The target is the T6SS immunity protein Tdi1 C-terminal domain-containing protein from Actinomycetes, shown here as a sequence that may be one domain of the whole: MQLIRQFAPETAAAALEEWLWLPGLDDLAPLAFSAFGDAFLYTAEGVWFLDTIEGTLTREWNNPAELQDALNTIEGEDRFLLGGLVHAASEAGIEPSESEVLSFKVPPILGGQFEADNVAACDFEVALSIAGQLHRQLKDVPPGTTISGFSLDQAE
The binder is a nanobody, and this is the starting design: QVQLVESGGGLVQAGGSLRLSCAASGFTFSILIFWWYRQAPGKEREWVAAIPSNSPVAWYADSVKGRFTISRDNAKNTVYLQMNSLKPEDTAVYYCNVLMIWYSVGFETYWGQGTQVTVSA

Here is the predicted structure of the unmutated complex.
């Protein structure tokens, strides 16, 4: 199973549309995606990581060589690519198609566990759109608030 | 088999220009990043410029910013390096490299034979 995925520029843009509420995201170019649809994005000055599980966008690297070095460590592979969980999902027979990514059945921010039985294959654009809408709705919610539901818009 | 063929090197006076090219072939994987590296005698190989296959925005090492321009032609699987305002410290063997999408653990990298660039004072 591939730990790093690529999608056509228009597909990547569509998938990230529901994340544009994050400051600065629309200034970044998509580089690649993890198996879980987390995004690596960049400018001439650096490389950013969109963590779709935590709903954050952070500048992690100054150049592509630092990115490559980080991903070639066990710690970096686990932190940015979820390599152990990808392996567990593959062992459980979960195999996303070329248009799909791995996704949590119950998102971790809603109490879902990092376990293969909480992982499924999902369409790339749908998975990112759902996560983006979820985190947009939760960004101003105080810690400890009970979440009973949220609204979803049409993906795209 | 993956093959990378660099060309365009040569001898040039300081302040001059050269254009390098590299054609890539023999692969079944998607290229994520095209790279130019260089290695001067007695030194370690260092990256010079990089460009993703899916975007026109490139990275440059500080030593070459504003003087070198990387570009690519995806239809030809070819990467170019336009080198302007060359300095004697740019003297090195220049290598292209491609970063392929990984299928297991780690990234696969491939190297060409290199092309010599020599800049006289």
């Amino acid at each position: 199973m591939q730990l790093i995925r690529q999608f056509a520029p228009e597909t990547a843009a569509a998938a990230l549309e529901e994340w544009l509420w994050l400051p600065g995201l629309d200034d970044l170019a998509p580089l690649a995606f993890s198996a879980f649809g987390d995004a690596f994005l960049y400018t001439a000055e650096g490389v950013w990581f969109l963590d779709t599980i935590e709903g954050t966008l952070t500048r992690e690297w100054n150049n592509p060589a630092e990115l490559q070095d980080a991903l070639n460590t066990i710690e970096g592979e686990d932190r940015f690519l979820l390599g152990g969980l990808v392996h567990a999902a593959s062992e459980a027979g979960i195999e996303p198609s070329e248009s799909e990514v791995l996704s949590f059945k119950v998102p971790p921010i809603l109490g879902g566990q990092f376990e293969a039985d909480n992982v499924a294959a999902c369409d790339f654009e749908v998975a990112l759109s759902i996560a983006g809408q979820l985190h947009r709705q939760l960004k101003d919610v105080p810690p400890g608030t009970t979440i009973s539901g949220f609204s979803l818009d049409q993906a795209e | 088999q993956v093959q990378l063929v660099e060309s365009g090197g040569g001898l040039v006076q300081a302040g001059g220009s050269l254009r390098l090219s590299c054609a890539a072939s023999g692969f079944t994987f998607s290229i994520l990043i095209f790279w130019w590296y260089r290695q001067a005698p007695g030194k370690e190989r260092e990256w010079v410029a990089a460009i993703p296959s899916n975007s026109p925005v490139a990275w440059y090492a500080d030593s070459v910013k504003g003087r070198f321009t990387i570009s690519r032609d995806n239809a030809k699987n070819t990467v170019y390096l336009q080198m302007n305002s060359l300095k004697p410290e740019d003297t090195a063997v220049y290598y292209c490299n491609v970063l392929m999408i990984w299928y297991s653990v780690g990234f696969e990298t491939y190297w060409g034979q290199g092309t010599q660039v020599t800049v006289s004072a």
Every structure and every binding effect described here is computed, not measured. Residues are numbered sequentially along each chain, not by an antibody scheme. The incumbent is the best design so far, which at the outset is the starting design.

## Three replacements in CDR1 and CDR2

What happens when p.Ile33Phe in CDR1 is combined with p.Ser53Thr and p.Trp59Ile in CDR2? The variant is far inferior by the score, and the incumbent stays. In the incumbent, the binder's Ile33 packs against Leu31, on a strand of the target. Ser53 hydrogen-bonds to the target's Gln6, in a loop. Trp59 covers Leu31, Tyr42, Ala44, Val47 and Pro64, and its side chain also hydrogen-bonds to the backbone of Thr43. The modelling can't place the variant reliably, so there are no new contacts to compare. One likely factor is that isoleucine can't make the hydrogen bond that Trp59 makes, but the three changes came together and none can be singled out.

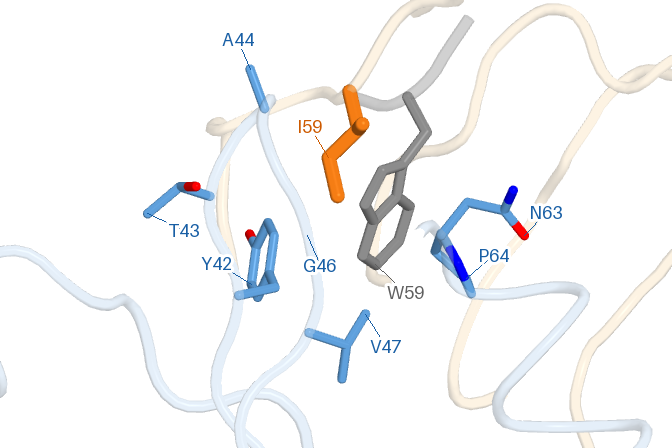
Close-up of p.Trp59Ile, with the old side chain in gray, the new one in orange and target residues including Tyr42, Thr43, Ala44 and Pro64 in blue. Only one of the repeated predictions is pictured each time, with dashes for its possible hydrogen bonds; the description keeps to bonds found in a majority of the models.

## Asparagine at position 33

Does CDR1 accept a polar side chain here, as in p.Ile33Asn? The calculation strongly disfavors it, so Ile33 remains. This isoleucine sits against the target's Leu31, one aliphatic side chain against another. With asparagine in its place, the model no longer settles on a dependable binding pose. A plausible reason is polarity: asparagine brings an amide to a spot where the incumbent offers only hydrocarbon.

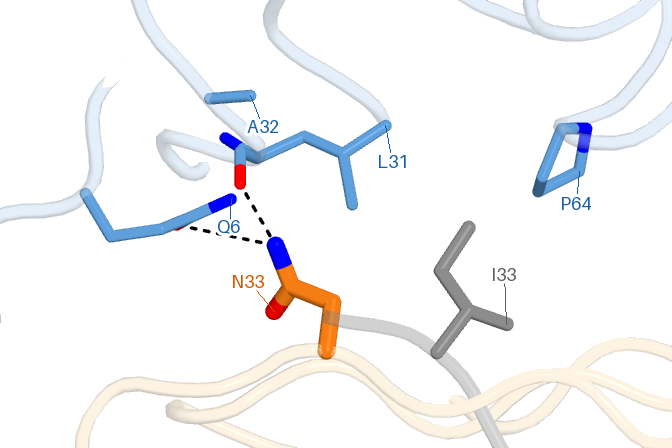
Close-up of p.Ile33Asn, with the target's Gln6, Leu31, Ala32 and Pro64.

## Leucine at position 107

Can an aliphatic side chain stand in for an aromatic one in CDR3, through p.Phe107Leu? By the score the two are about level, and the incumbent is kept. Phe107 packs on the target's Ile4, in a loop, and Leu71, on a helix. Leu107 packs on the helix residue Gln68 instead. Elsewhere, the binder's Trp47 loses its packing on Ala65, and Trp59 its packing on Val47. Both side chains are hydrophobic, which may be why the exchange costs so little, although the contacts alone would suggest a small loss.

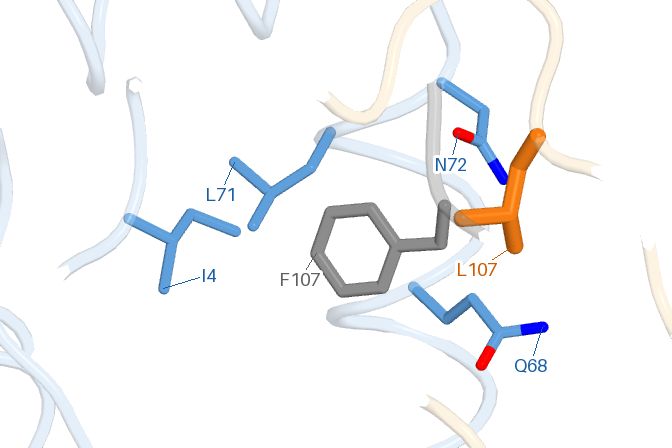
Close-up of p.Phe107Leu, with the target's Ile4, Gln68, Leu71 and Asn72.

## Tryptophan at position 33

If position 33 faces a hydrophobic residue, would a much larger hydrophobic side chain, p.Ile33Trp, serve it better? Predicted binding is much weaker, and the incumbent keeps Ile33. The starting point is again the isoleucine's packing on the target's Leu31. The variant has no pose that can be trusted, so whatever Trp33 might touch is unknown. Size is the likely problem, since tryptophan is far bulkier than isoleucine and may not fit the same space.

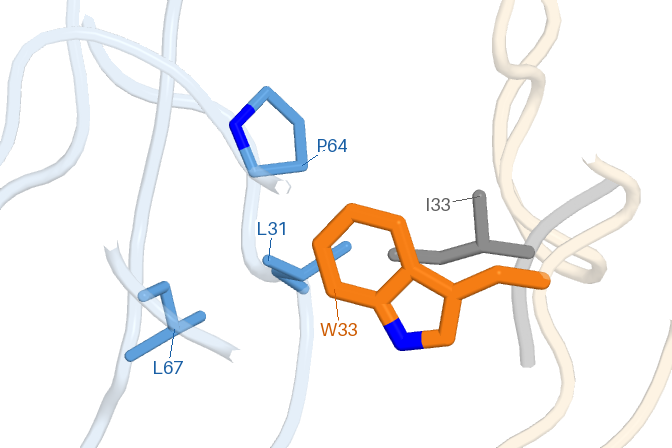
Close-up of p.Ile33Trp, with the target's Leu31, Pro64 and Leu67.

## Glutamine at position 106

What does a side chain add where CDR3 has none, as in p.Gly106Gln? The variant is superior by the score, by a clear margin, and becomes the new incumbent, so Gln106 is carried forward. Gly106 only grazes the target's Asn72, on a helix, while Gln106 packs against it. The gain probably comes from reach, because glutamine has a long polar side chain to lay against a polar neighbor and glycine has nothing to offer.

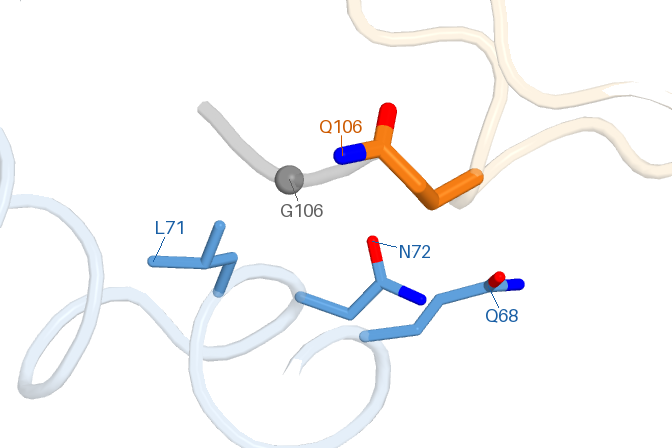
Close-up of p.Gly106Gln, with the old binder laid onto the new pose and the target's Gln68, Leu71 and Asn72.

## Histidine, arginine and leucine together

How does the incumbent respond to p.Trp35His in CDR1 along with p.Ser53Arg and p.Ala58Leu in CDR2? The calculation disfavors this variant by a wide margin, and none of the three is kept. Trp35 packs on the target's Pro64, Ala65 and Gln68. His35 still packs on the first two and hydrogen-bonds to Gln68. Ser53 has only a slight contact with Gln6, and Arg53 has no lasting contact at all. Position 58 just grazes Ala44 either way.

Other binder residues shift as well. Ala50 gains packing on Pro64, Leu99 packs on Gln68, and Asn97 hydrogen-bonds to Gln68. Against that, Asn54 loses its hydrogen bond to the backbone of Leu31, and Val57 loses the one its own backbone makes to Tyr42. Those two losses may contribute, but the contacts don't account for so large a drop, and they don't show which replacement is responsible.

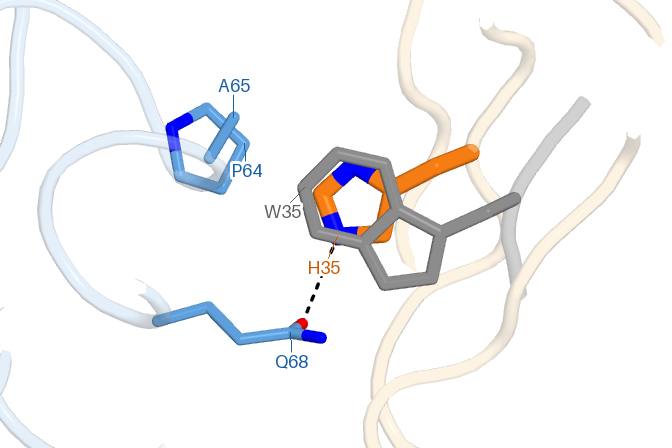
Close-up of p.Trp35His, with the target's Pro64, Ala65 and Gln68.

## Tyrosine at position 52

Would an aromatic ring improve on proline in CDR2, through p.Pro52Tyr? It is far inferior by the score, and Pro52 stays. The proline packs on two strand residues of the target, Leu31 and Tyr42. Tyr52 leaves the model without a credible pose, so its contacts can't be read. The best guess is bulk: tyrosine is considerably larger than the compact proline that fits against those two residues.

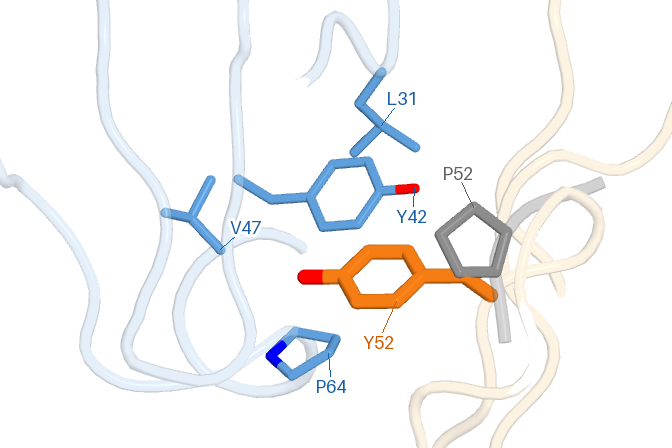
Close-up of p.Pro52Tyr, with the target's Leu31, Tyr42, Val47 and Pro64.

## Asparagine at position 104

Can a slightly longer polar side chain find a partner from CDR3, as in p.Ser104Asn? The score hardly moves, and the incumbent is retained. Ser104 has no stable contact with the target, and Asn104 does little more than graze Leu3, in a loop. That fits simple chemistry, since the side chain of leucine gives an amide nothing to hydrogen-bond with.

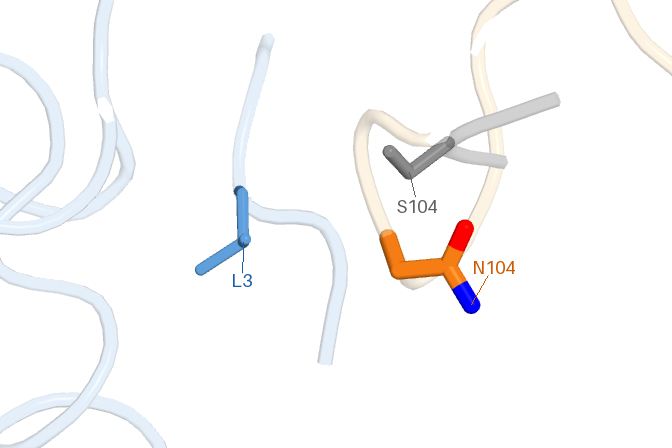
Close-up of p.Ser104Asn, with the target's Leu3.

## Three neighbors in CDR3

What if three consecutive residues change at once, with p.Leu99Asn, p.Met100Trp and p.Ile101Val? Predicted binding is much stronger, and all three replacements pass into the new incumbent. Leu99 makes only a slight contact with the target's Gln68, whereas Asn99 hydrogen-bonds to it. Ile101 packs on Ile4 and Gln6, and the smaller Val101 keeps only Gln6. Position 100 has no steady contact before or after. The visible gain is a polar side chain meeting a polar one at position 99, which may help, but this variant can't divide the credit among the three.

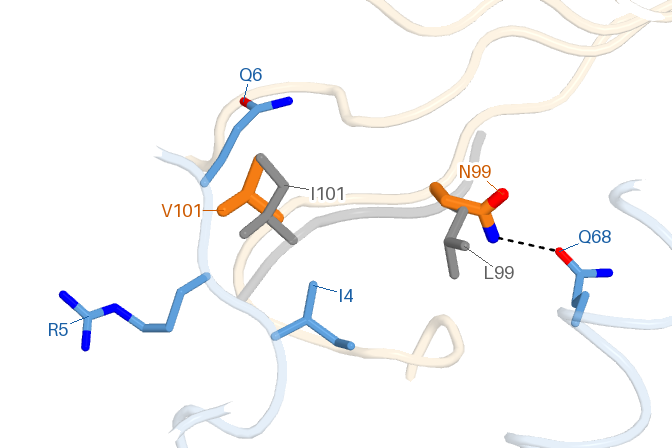
Close-up of p.Leu99Asn and p.Ile101Val, with the target's Ile4, Arg5, Gln6 and Gln68.

## One replacement in each CDR

How do p.Leu32Val in CDR1, p.Ser55Lys in CDR2 and p.Tyr103Leu in CDR3 perform together? The variant is strongly disfavored by the calculation, and the incumbent is unchanged. The binder's Leu32 packs on the target's Ala32, and Val32 has no lasting contact. Ser55 both hydrogen-bonds to and packs on Tyr42, while Lys55 packs on Tyr42 and Ala29 without the hydrogen bond. Tyr103 lightly touches Met1, and Leu103 packs on Leu3.

The whole pose moves too. Ile33 gains Pro64, Trp59 gains Asn63, and Asn54 gains a hydrogen bond to Tyr42. In exchange, Pro52 loses Leu31, Asn54 loses its bond to the backbone of Leu31, and Val57 loses its backbone hydrogen bond to Tyr42. Fewer hydrogen bonds around Tyr42 and Leu31 could explain part of the drop, but no single replacement can be blamed.

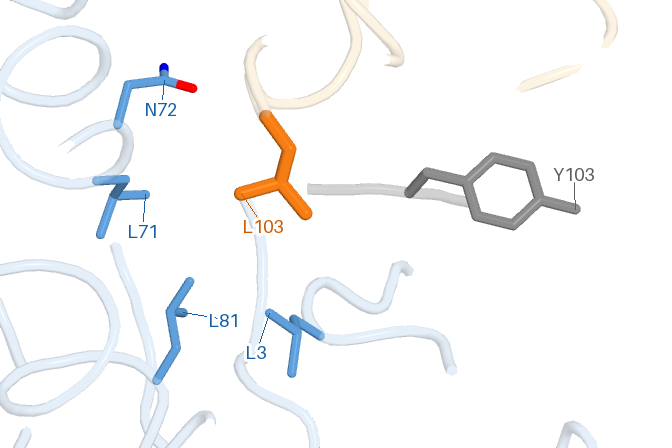
Close-up of p.Tyr103Leu, with the old binder laid onto the new pose and the target's Leu3, Leu71, Asn72 and Leu81.

## Lysine at position 104

Does a long, charged side chain do more at this CDR3 position, through p.Ser104Lys? The result is a near tie, and Ser104 is kept. Where serine has no steady partner, Lys104 makes slight contact with the target's Met1 and Leu3. Neither side chain carries a negative charge, so the lysine probably finds little there to reward its own charge.

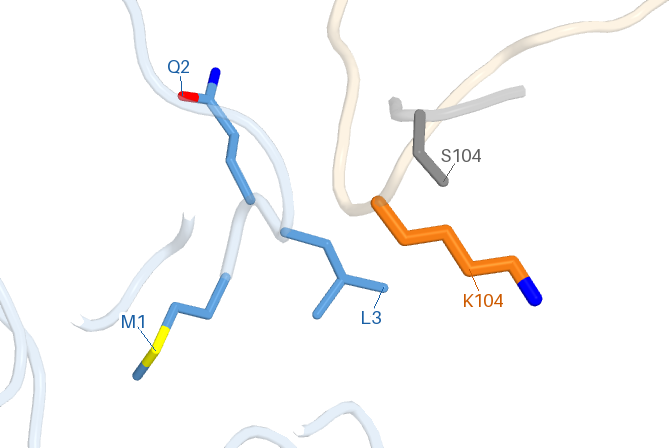
Close-up of p.Ser104Lys, with the old binder laid onto the new pose and the target's Met1, Gln2 and Leu3.

## Histidine at position 103

Can a smaller aromatic ring replace tyrosine in CDR3, as in p.Tyr103His? The calculation favors neither one, and the incumbent keeps Tyr103. The tyrosine makes a slight contact with the target's Met1. His103 touches Met1, Gln2 and Leu3, all just as lightly. One set of marginal contacts has replaced another, which would fit the unchanged score.

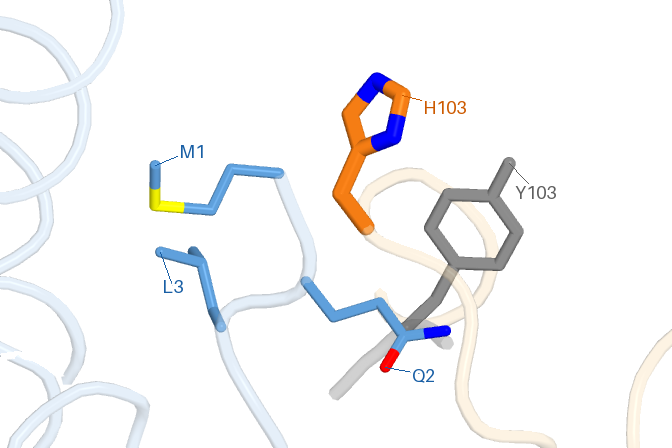
Close-up of p.Tyr103His, with the target's Met1, Gln2 and Leu3.

## Methionine at position 32

What does a longer, more flexible hydrophobic side chain do in CDR1, through p.Leu32Met? It is superior by the score, a plain improvement, and Met32 joins the incumbent. The binder's Leu32 packs on the target's Ala32, while Met32 packs on Gln6. The pose shifts around it. Ile33 now also packs on Pro64, Trp35 packs on Gln68, and Asn54 hydrogen-bonds to the backbone of Pro30. The costs are Pro52's packing on Leu31, Ser55's packing on Tyr42 and Asn54's bond to the backbone of Leu31. Methionine's length and flexibility may let it reach Gln6, though the benefit could equally come from the new pose.

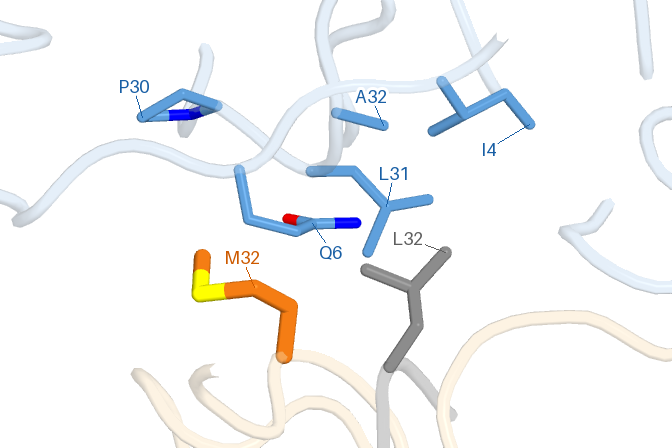
Close-up of p.Leu32Met, with the target's Ile4, Gln6, Pro30, Leu31 and Ala32.

## Alanine at position 99

How much depends on the asparagine in CDR3, if p.Asn99Ala trims it back? Predicted binding is much weaker, so Asn99 stays. In the incumbent's current pose, Asn99 only lightly touches the target's Gln6 and Gln68, and Ala99 lightly touches Gln68 alone. The larger differences lie elsewhere. Met32 gains Ile4, Pro52 gains Leu31 and Ser55 again packs on Tyr42, but Ile33 loses Pro64, Trp35 loses Gln68, and Tyr37 loses a hydrogen bond to Gln68. Alanine's side chain can't hydrogen-bond, which may matter beside two glutamines, yet the direct contacts are too slight to explain the size of the fall.

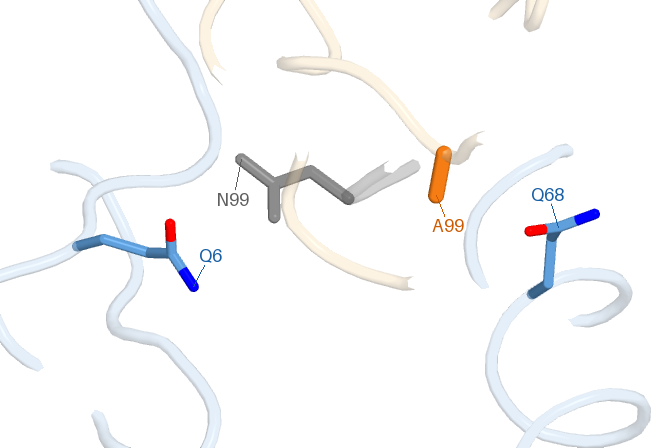
Close-up of p.Asn99Ala, with the target's Gln6 and Gln68.

## Asparagine at position 57

Will CDR2 take a polar side chain where it has valine, as in p.Val57Asn? The variant is far inferior by the score, and Val57 remains. The valine packs on the target's Tyr42 and Ala44, and Asn57 keeps only Tyr42. The pose also shifts. Trp59 gains a hydrogen bond to the backbone of Thr43, while Trp35 loses its packing on Gln68, Asn54 its bond to the backbone of Pro30, and Tyr103 a backbone hydrogen bond to Asn72. Polarity is the probable fault, since an amide is a poor match for the small, nonpolar Ala44.

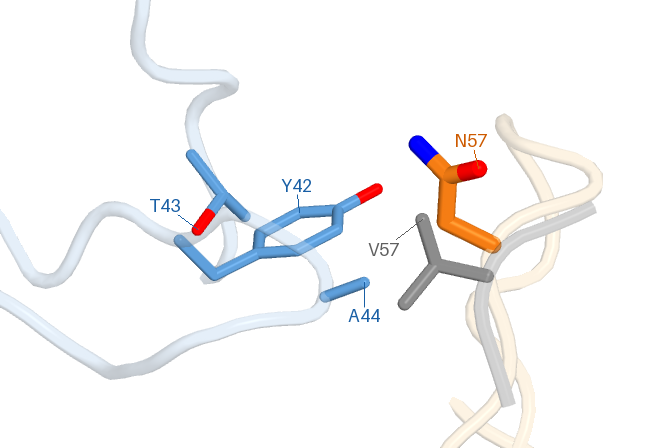
Close-up of p.Val57Asn, with the target's Tyr42, Thr43 and Ala44.

## Two replacements in CDR2 and one in CDR3

What becomes of the incumbent with p.Pro52Trp, p.Asn54Ser and p.Val101Ile? The calculation disfavors the trio heavily, and none is adopted. Pro52 packs on the target's Tyr42. The side chain of Asn54 hydrogen-bonds to Tyr42 and to the backbone of Pro30, and Val101 uses its own backbone to hydrogen-bond to Gln68 and Asn72. No reliable pose emerges for the variant, so the fate of these contacts is unknown. The bulk of tryptophan at position 52 is one possible cause, but the other two changes can't be cleared.

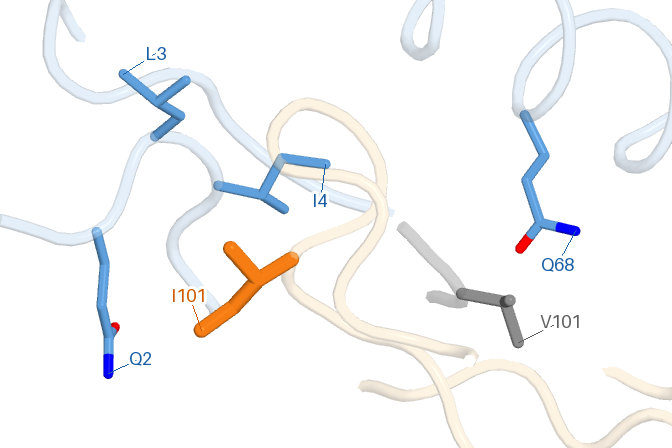
Close-up of p.Val101Ile, with the variant laid onto the earlier design's pose and the target's Gln2, Leu3, Ile4 and Gln68.

## Valine at position 100

Is a large aromatic side chain needed here in CDR3, or will p.Trp100Val do? The variant is inferior by the score, clearly though not drastically, and Trp100 is retained. In the incumbent's present pose, this tryptophan packs on the target's Ile4, Leu31, Ala32, Leu67 and Gln68. Val100 has no steady contact. As the pose shifts, Met32 gains Ile4, Pro52 gains Leu31 and Asn54 bonds to the backbone of Leu31, but Ile33 loses Pro64, and Gln68 loses both Trp35's packing and Tyr37's hydrogen bond. Valine is probably just too small to cover the surface that tryptophan does.

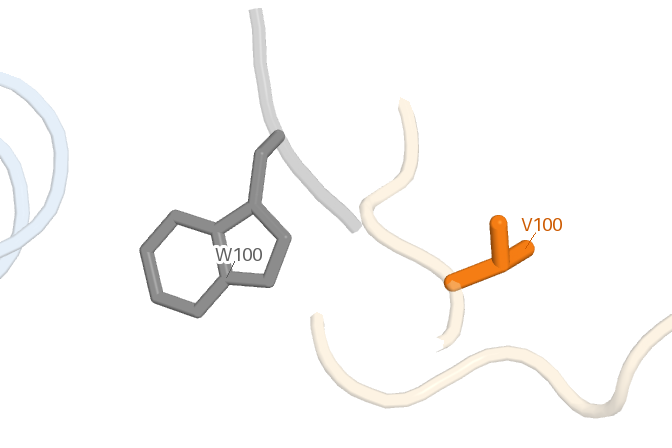
Close-up of p.Trp100Val, with the old binder laid onto the new pose and no target residue close enough to be drawn.

## Aspartate at position 30

Does a negative charge at the edge of CDR1 help, through p.Ser30Asp? It makes no real difference to the score, and the incumbent stands. Ser30 and Asp30 both touch the target's Gln6 only slightly. Glutamine is uncharged, so the new charge likely has nothing there to pair with.

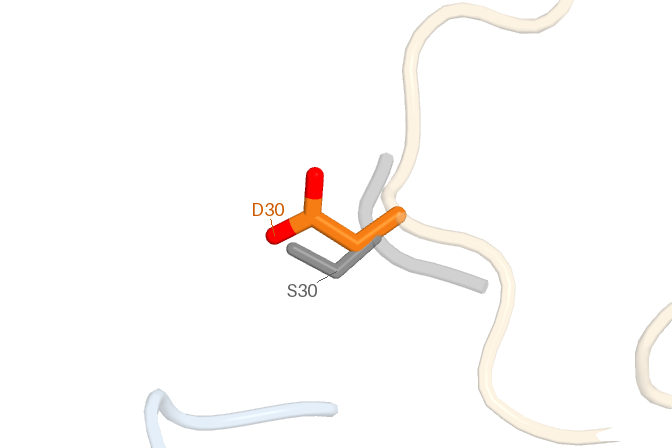
Close-up of p.Ser30Asp, with no target residue close enough to be drawn.

## The best design and what this target wants

The best design carries five replacements, p.Leu32Met, p.Leu99Asn, p.Met100Trp, p.Ile101Val and p.Gly106Gln, and its predicted binding is far stronger than that of the starting design: QVQLVESGGGLVQAGGSLRLSCAASGFTFSIMIFWWYRQAPGKEREWVAAIPSNSPVAWYADSVKGRFTISRDNAKNTVYLQMNSLKPEDTAVYYCNVNWVWYSVQFETYWGQGTQVTVSA

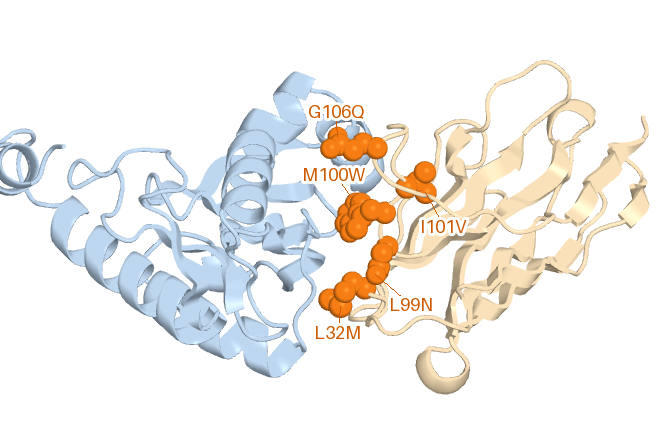
The whole final complex, with the target in pale blue, the binder in pale orange and the side chains that differ from the start as orange spheres.

The predictions favor a binder that lays hydrophobic side chains across the target's Leu31, Ala32, Tyr42, Ala44, Pro64 and Ala65, and places polar groups near Gln68 and Asn72.

In CDR1, they favor isoleucine at position 33, where asparagine and tryptophan each fare much worse alone. Methionine at 32 beats leucine. Trp35 covers Pro64, Ala65 and Gln68 and looks worth keeping, though histidine was tried there only alongside other changes.

In CDR2, they favor a compact proline at 52, since tyrosine alone is strongly disfavored and tryptophan fails in company. Position 57 calls for a nonpolar side chain such as valine. Trp59, Asn54 and Ser55 make contacts that seem valuable, but each was replaced only in combination, so their individual worth is unproven.

In CDR3, asparagine at 99 and tryptophan at 100 each hold up when tested singly, and glutamine at 106 improves on glycine. Val101 contributes backbone hydrogen bonds to Gln68 and Asn72, but its side chain was never tested alone. Position 107 accepts phenylalanine or leucine.

Positions 30 and 104 offer little leverage, as their replacements touch the target only lightly. Histidine matched tyrosine at 103, but that was before Met32 arrived. In the final pose Tyr103 hydrogen-bonds to Asp69, so the tyrosine may now matter more.

What the predictions advise against is a polar side chain at 33 or 57, extra bulk at 33 or 52, and trimming back Asn99 or Trp100.